# Antibody Fv mutants against protein adenylyltransferase

Target, protein adenylyltransferase (residues unprefixed): MKSADEIRKILRECLPEIQKKYGVTSIGIFGSYARGEAAPASDIDIIVEFDKPIGWELVDLADYLESRLHHNVDLVIRRSLHPLIRDTILAEVQYA

Starting Fv (heavy chain H:, light chain L:, each numbered sequentially): VH: EVQLVQSGAEVKKPGESLKISCKGSGYTFTVRLIGWVRQMPGKGLEWMGYITPGSGNARYSEKFKVQVTISADKSISTAYLQWSSLKASDTAMYYCARLGDANGMHFYLDVWGQGTLVTVSS VL: DIVMTQTPLSLSVTPGQPASISCRSSQSLVLYKDLNLLHWYLQKPGQSPQLLIYEASNRASGVPDRFSGSGSGTDFTLKISRVEAEDVGVYYCMQSLRYPPTFGQGTKVEIK

Backbone model:
């Protein structure tokens, strides 16, 4: 089971490609992996921002990150966070 | 009021070219994707592809990617569907539709154009 | 591509009676934990399609509350609690989880 630091390192390695291909401007982890509380079955919660509208390529990005992390991911777009939970999630985000 | 207004019906012969239009109004054209849907006479709905108007990038379903060209002119808030050489089998109703907010994966078709009937016969 | 299967393909309903349309997908339409990317459209005779229900259960603006959507995963249902004359037309489900989005075959609803 990867630590938050290990996951962030992998995301940093991915960042040049996903910036170029998808326009990703930031990527981070939150949830149980960010808090150090993940179980083996836990999905990796990942938050992203983009510099442009993106279509179904978002699903392709999620698949790519799963292949690089060898683990299921739950990909969330920052500006689609519900206002009531946004501050809570953003307080625990660890950006790559 | 958000609207998509399509160009009028077309009657064409096989081999002719055609470009139909879909003009958006009542919203910022470049913040939403525009999809194209075909309905052959008496048949159901078929997805053809979409365009990201801000970048001009189009993505097609496999069935249509060599048959049509999807484009946009963001300066006049208009998307286009184009054939270089029509076939009788292209006879159908063609709809443009706006997708929901891509940032939230809201890819439902929330506003539809009125449709453009294309008839191709000799 | 994800195959969408609607049943029945045709439905004849006495005015004021309920109607139910099933839509089944060849794979799960759940995004993340609980977002189902399944949508319903109505095409009235001679008109373009219109959005009825988005994301399985949310009514689009202006859609009467006699329309409701339910289901999760691969099995979805559109219900009309009391069918009215203006409800005639063809109902389509559509998945938007995987590209390309795909439609069901349509269900024609008529008044008898």

None of these binders was made or assayed; all structures and binding effects are predictions.

## 1. H:N103T

With the starting Fv as the baseline, H:N103T left predicted affinity about where it was. In CDR-H3, the asparagine had rested against target I77 and R79 and hydrogen-bonded to R79. Threonine kept only the R79 packing, which suggested that the other contacts added little. The mutation was not retained.

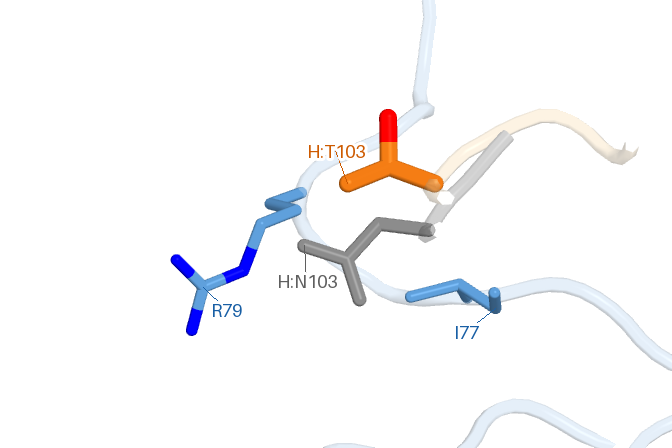
H:N103T beside I77 and R79, with the old side chain in gray, the new one in orange and target residues in blue. Dashes in these pictures mark polar contacts in a single prediction; the discussion ignores those that don't recur across predictions.

## 2. H:T30F + H:F107Y

For the H:T30F + H:F107Y mutant, the computed strength of binding persisted. H:T30 in CDR-H1 had only grazed P53, and phenylalanine found no lasting contact. In CDR-H3, H:Y107 preserved the packing against G55 and W56 and added a hydrogen bond to the G55 backbone, while H:N103 lost I77. The extra bond came with no net benefit, and the baseline stayed.

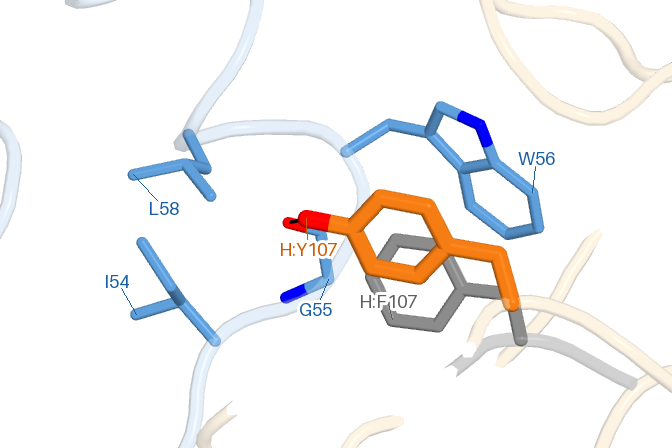
H:F107Y with target I54, G55, W56 and L58.

## 3. H:T52R

H:T52R was flagged as probably far looser than the baseline in the prediction. The CDR-H2 threonine had made marginal contact with P53; with arginine, the complex could not be placed reliably. A long, charged side chain may not have fitted there, though no dependable structure was available to confirm this. The mutant was dropped.

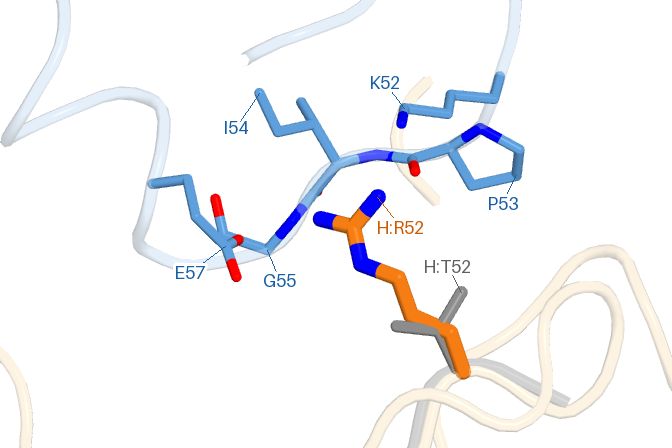
H:T52R laid onto the baseline pose, near target K52, P53, I54, G55 and E57.

## 4. L:S96T

With L:S96T, modelled binding held steady. This CDR-L3 residue hydrogen-bonded to W56 through its own backbone, and threonine maintained that bond while also leaning against the tryptophan. The site appeared to accommodate an added methyl group without profiting from it, so serine remained.

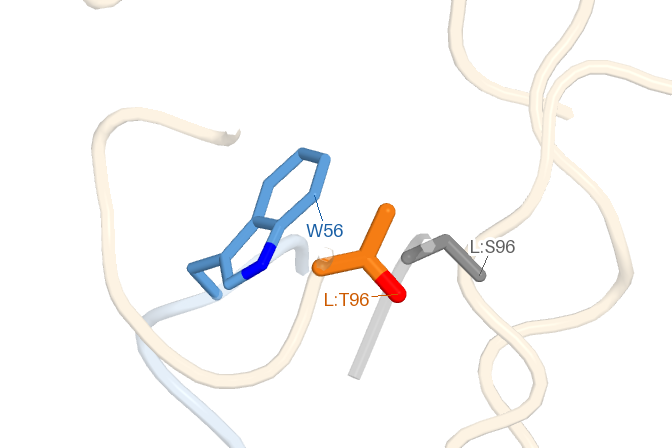
L:S96T next to target W56.

## 5. L:L97V

Relative to the baseline, still the starting Fv, L:L97V raised predicted affinity. Leucine and valine at this CDR-L3 position both merely brushed W56 and V59, and elsewhere H:N103 lost its packing on I77. The contacts did not explain the gain. The smaller, β-branched residue may have suited the loop's conformation. This mutant became the baseline.

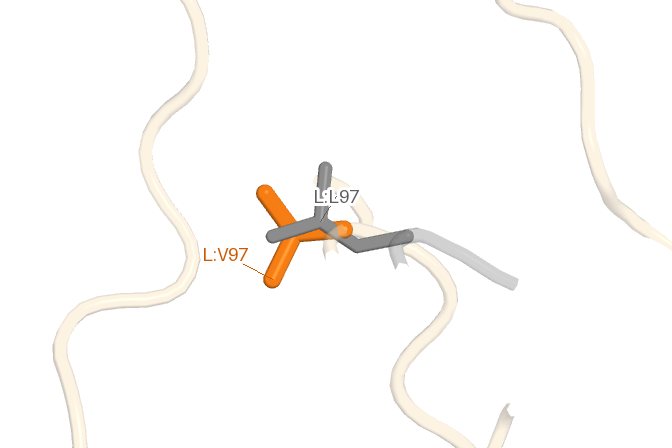
L:L97V, with no target residue close enough to be drawn.

## 6. H:V31S

For the H:V31S mutant, expected binding strength was essentially unchanged. Valine in CDR-H1 had lightly touched P53, whereas serine made no consistent contact with the target. That peripheral touch seemed dispensable. The mutation was not carried forward.

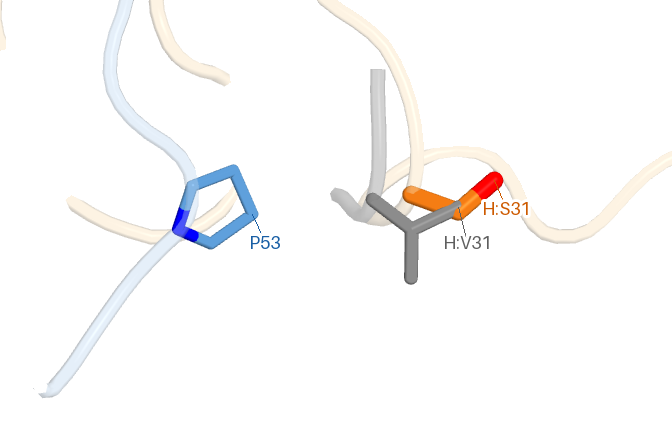
H:V31S near target P53.

## 7. L:S96D

The prediction flagged L:S96D as likely to bind much more loosely than the baseline. Serine there both packed against W56 and held it through a backbone hydrogen bond, but the aspartate mutant gave no trustworthy pose. Since threonine had been tolerated, charge was the more plausible problem: a carboxylate is costly to strip of water beside a largely nonpolar ring. Serine was kept.

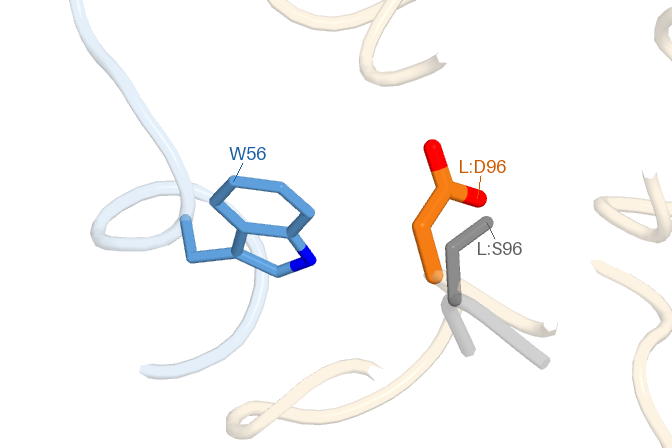
L:S96D alongside target W56.

## 8. H:R59V + H:A102P

With H:R59V + H:A102P, predicted binding weakened. H:R59 in CDR-H2 had formed a salt bridge with D60, while valine only skimmed E57. In CDR-H3, proline exchanged alanine's faint contact with P53 for one with L58 and stayed near I54 and I77.

L:L31 gained packing on V59, but H:Y50 and L:Y32 lost their hydrogen bonds to the backbones of W56 and L75, respectively. The missing salt bridge was a reasonable suspect, although the proline's effect could not be separated from it. Neither mutation was retained.

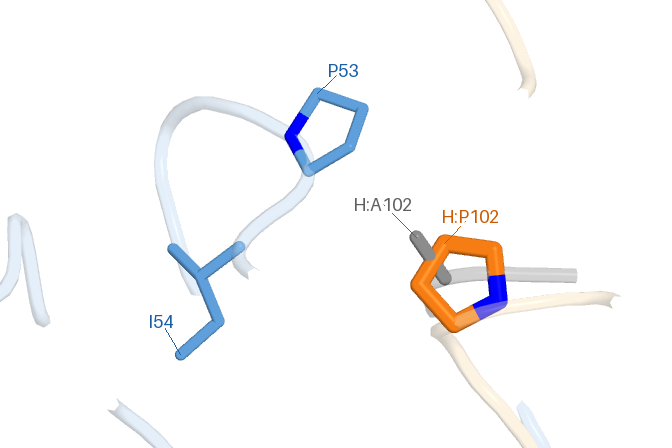
H:A102P with target P53 and I54.

## 9. H:F107S

Against the L:L97V baseline, H:F107S increased computed affinity. Phenylalanine had covered G55 and W56; serine contacted only W56, and the pose shifted. H:L33 now packed against P53, H:Y50 against E57 and H:M105 against G55. In exchange, H:Y50 gave up G55 and its bond to the W56 backbone, and L:Y32 lost its bond to the L75 backbone.

Removing the ring may have let neighboring heavy-chain residues settle more favorably along the target's P53–G55 loop. H:F107S joined L:L97V in the baseline.

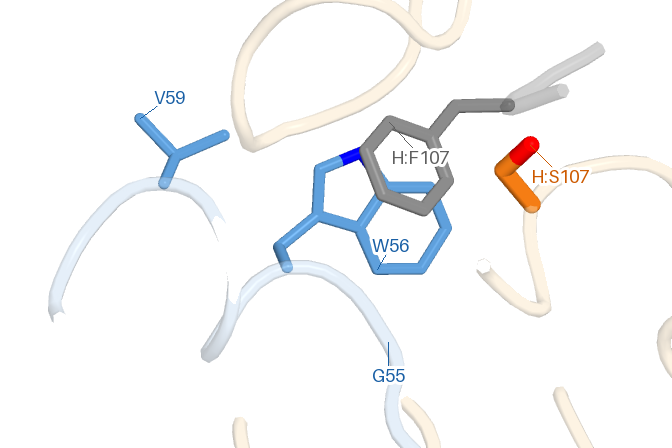
H:F107S with target G55, W56 and V59.

## 10. H:R32M + H:R59T

For the H:R32M + H:R59T mutant, modelled binding strength shrank. Methionine in CDR-H1 grazed P53 just as H:R32 had, while H:T59 lost the D60 salt bridge and had no stable target contact. The H:Y50 packing on E57 and a hydrogen bond from L:Y32 to S80 also disappeared. Suspicion again fell on the loss of H:R59, though this pair did not isolate it. The baseline stood.

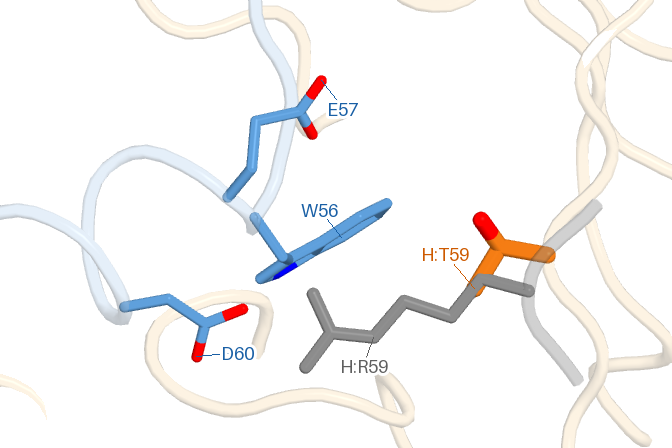
H:R59T opposite target W56, E57 and D60.

## 11. H:R59Y

H:R59Y was flagged with a prediction of far looser binding than the baseline. Tyrosine replaced the D60 salt bridge with a glancing contact at E57. L:R98 picked up V59, but the H:Y50–E57 packing and L:Y32–S80 bond were lost.

This single mutation isolated the position. Together with the valine and threonine mutants, it suggested that D60 called for a long, positively charged partner, which neutral side chains could not replace. Arginine stayed.

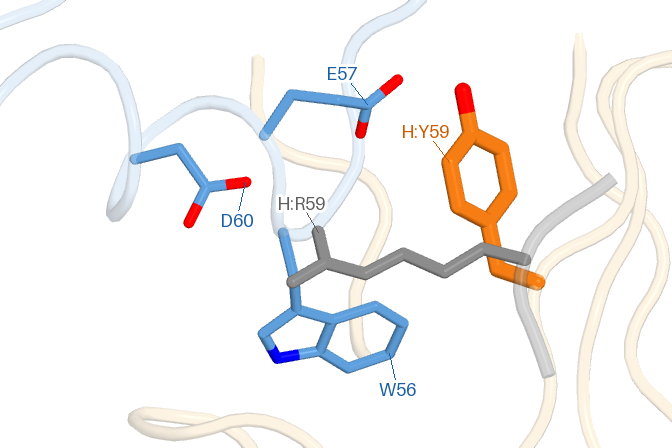
H:R59Y with target W56, E57 and D60.

## 12. H:N103T

With H:N103T, now on the L:L97V + H:F107S background, predicted binding held level. Asparagine in this pose only skirted I77 and S80, and threonine formed a backbone hydrogen bond to S80. L:R98 gained a salt bridge with D63, while L:Y32 lost its own bond to S80. These changes may have offset one another, and the mutation was not adopted.

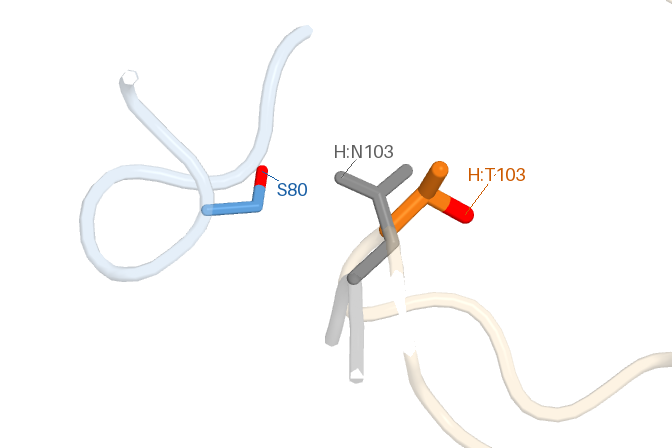
H:N103T beside target S80.

## 13. H:G104R

Compared with the baseline, H:G104R sharply lowered predicted affinity. The CDR-H3 glycine had lain in light contact with I54, I77 and R79, whereas arginine just reached S80. The H:L33 packing on P53, the main-chain hydrogen bond between H:H106 and I54, and the L:Y32–S80 bond all went. Glycine's small size or backbone freedom probably allowed the loop to lie close to the target. The mutant was set aside.

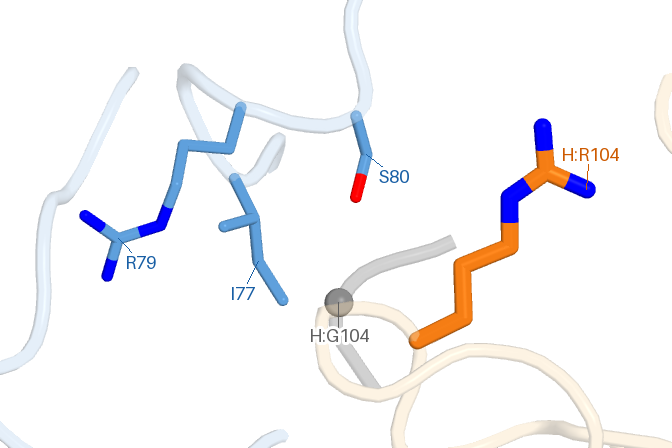
H:G104R with target I77, R79 and S80.

## 14. L:V97Y

For the L:V97Y mutant, computed binding strength declined. Tyrosine, like valine, scarcely contacted W56 and V59. Around it, H:M105 and L:R98 gained packing on V59, and L:R98 bridged to D63. However, H:Y50 lost E57, L:Y32 lost V76, and H:H106 lost a hydrogen bond to the I54 backbone.

Valine had now outranked both leucine and tyrosine, consistent with an indirect preference for a compact residue here. It remained in the baseline.

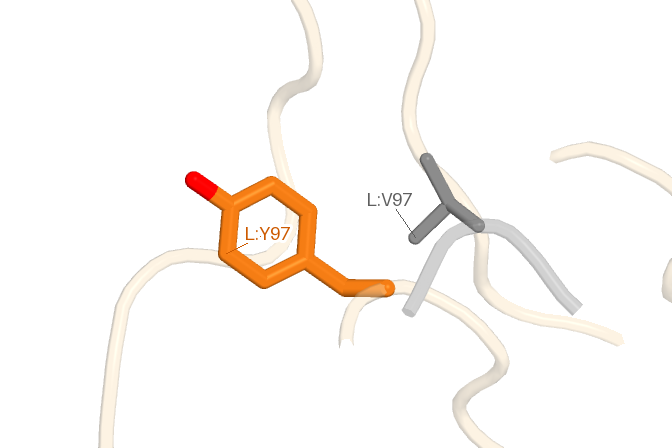
L:V97Y, with no target residue near enough to appear.

## 15. H:L99Y

H:L99Y was flagged as probably much looser than the baseline in the model. Leucine in CDR-H3 had been among the side chains surrounding W56, and tyrosine left the binding orientation unresolved. The larger, more rigid ring may have crowded the space that the tryptophan occupied. Leucine was kept.

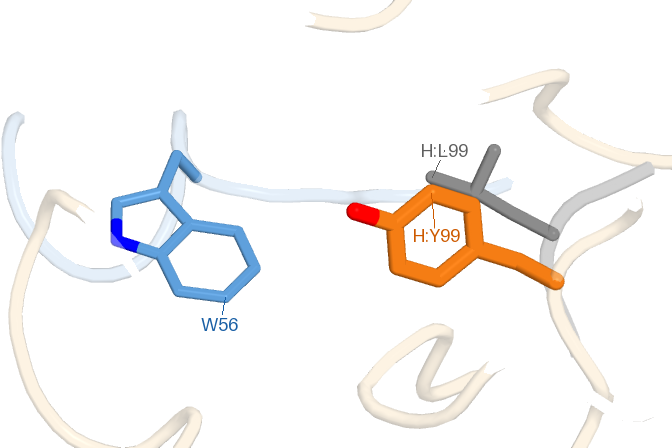
H:L99Y next to target W56.

## 16. L:Y32F + L:R98T

With L:Y32F + L:R98T, predicted binding improved. L:Y32 in CDR-L1 had lain against L75 and V76 and hydrogen-bonded to S80. Phenylalanine instead nestled against L58, A62, D74 and L75. In CDR-L3, L:R98 had brushed W56 and V59, and threonine brushed only W56. H:H106 gained packing on I54, L:L31 gained V59, and the H:N103 backbone bonded to S80.

Losing the hydroxyl may have freed the ring to occupy a mostly nonpolar patch, but neither mutation was tried alone, so the gain belonged to the pair. Both entered the baseline.

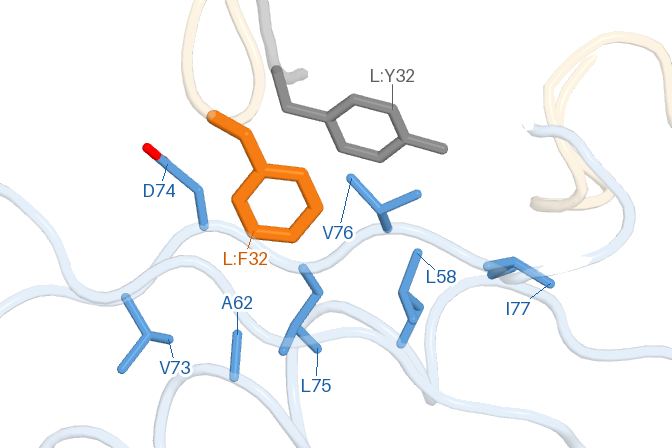
L:Y32F among target L58, A62, V73, D74, L75, V76 and I77.

## 17. H:L99T + L:Y99T

Against the updated baseline, H:L99T + L:Y99T greatly reduced expected affinity. H:L99 and L:Y99 had both pressed against W56, from CDR-H3 and CDR-L3, and the double mutant had no reliable pose. Short, polar threonines presumably removed much of the hydrophobic enclosure around the tryptophan, though each mutation's share was unknown. Both were dropped.

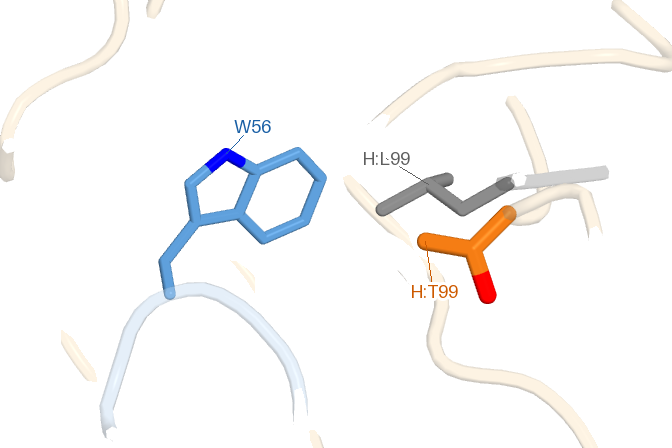
H:L99T with target W56.

## 18. H:R32Y + H:S107R

For the H:R32Y + H:S107R mutant, predicted binding strength fell steeply. H:Y32 lost the faint P53 contact of the arginine. H:R107 extended serine's W56 packing to G55 and hydrogen-bonded to the G55 backbone. Meanwhile H:M105 moved from G55 to I77, and both the H:D101–R79 salt bridge and the H:N103–S80 bond broke.

Bulk and charge at H:107 may have displaced the rest of CDR-H3 despite the local gains, although H:R32Y could also have contributed. The baseline was unchanged.

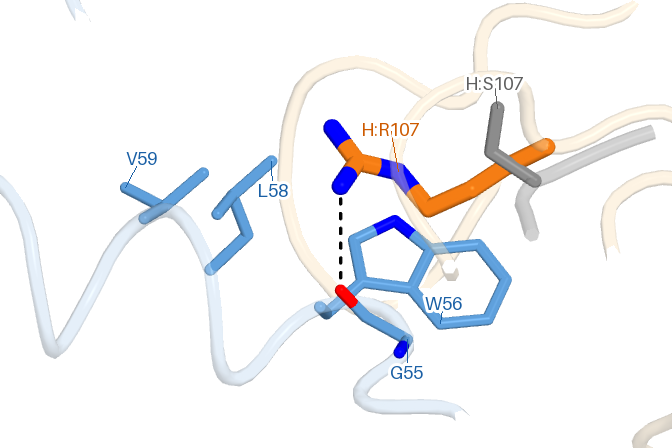
H:S107R with target G55, W56, L58 and V59.

## Final design and what the target favored

The best design carried H:F107S + L:Y32F + L:L97V + L:R98T and was predicted to bind far better than the starting Fv, with a confidently modelled interface.

Final Fv: VH: EVQLVQSGAEVKKPGESLKISCKGSGYTFTVRLIGWVRQMPGKGLEWMGYITPGSGNARYSEKFKVQVTISADKSISTAYLQWSSLKASDTAMYYCARLGDANGMHSYLDVWGQGTLVTVSS VL: DIVMTQTPLSLSVTPGQPASISCRSSQSLVLFKDLNLLHWYLQKPGQSPQLLIYEASNRASGVPDRFSGSGSGTDFTLKISRVEAEDVGVYYCMQSVTYPPTFGQGTKVEIK

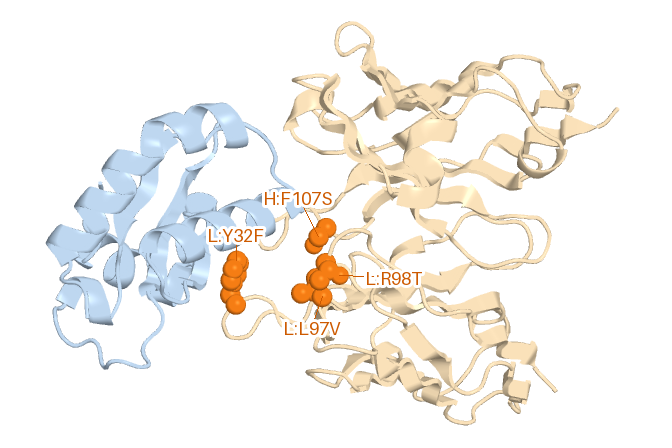
The whole final complex, with the target in pale blue, the binder in pale orange and side chains that differ from the start as orange spheres.

The predictions favored, above all, an enclosure for target W56. It was lined by the aromatic and aliphatic side chains of H:W47, H:Y50, H:L99, H:M105, L:Y99 and L:P101, along with the small H:S107 and L:S96, whose backbone hydrogen-bonded to the tryptophan. Leucine suited H:99, and a small, uncharged serine or threonine suited L:96.

Around this center, the clearest preference was for arginine at H:59, paired with D60. H:D101 paired with R79, H:Y50 hydrogen-bonded to E57, and H:L33 and H:H106 held the loop at P53 and I54, though these binder positions were never varied. On the light chain, L:L31 met V59, and phenylalanine at L:32 covered the patch around L58, A62 and L75, favored in combination with threonine at L:98. Compact residues did best at several loop positions: serine at H:107, glycine at H:104 and valine at L:97.

The predictions argued against neutralizing H:59, placing an acid at L:96, enlarging H:99 to tyrosine, or trimming H:99 and L:99 together. They also disfavored arginine at H:52 and H:104, and possibly at H:107. An added hydrogen bond did not by itself signal tighter predicted binding; how the loops fitted around W56 appeared to matter more.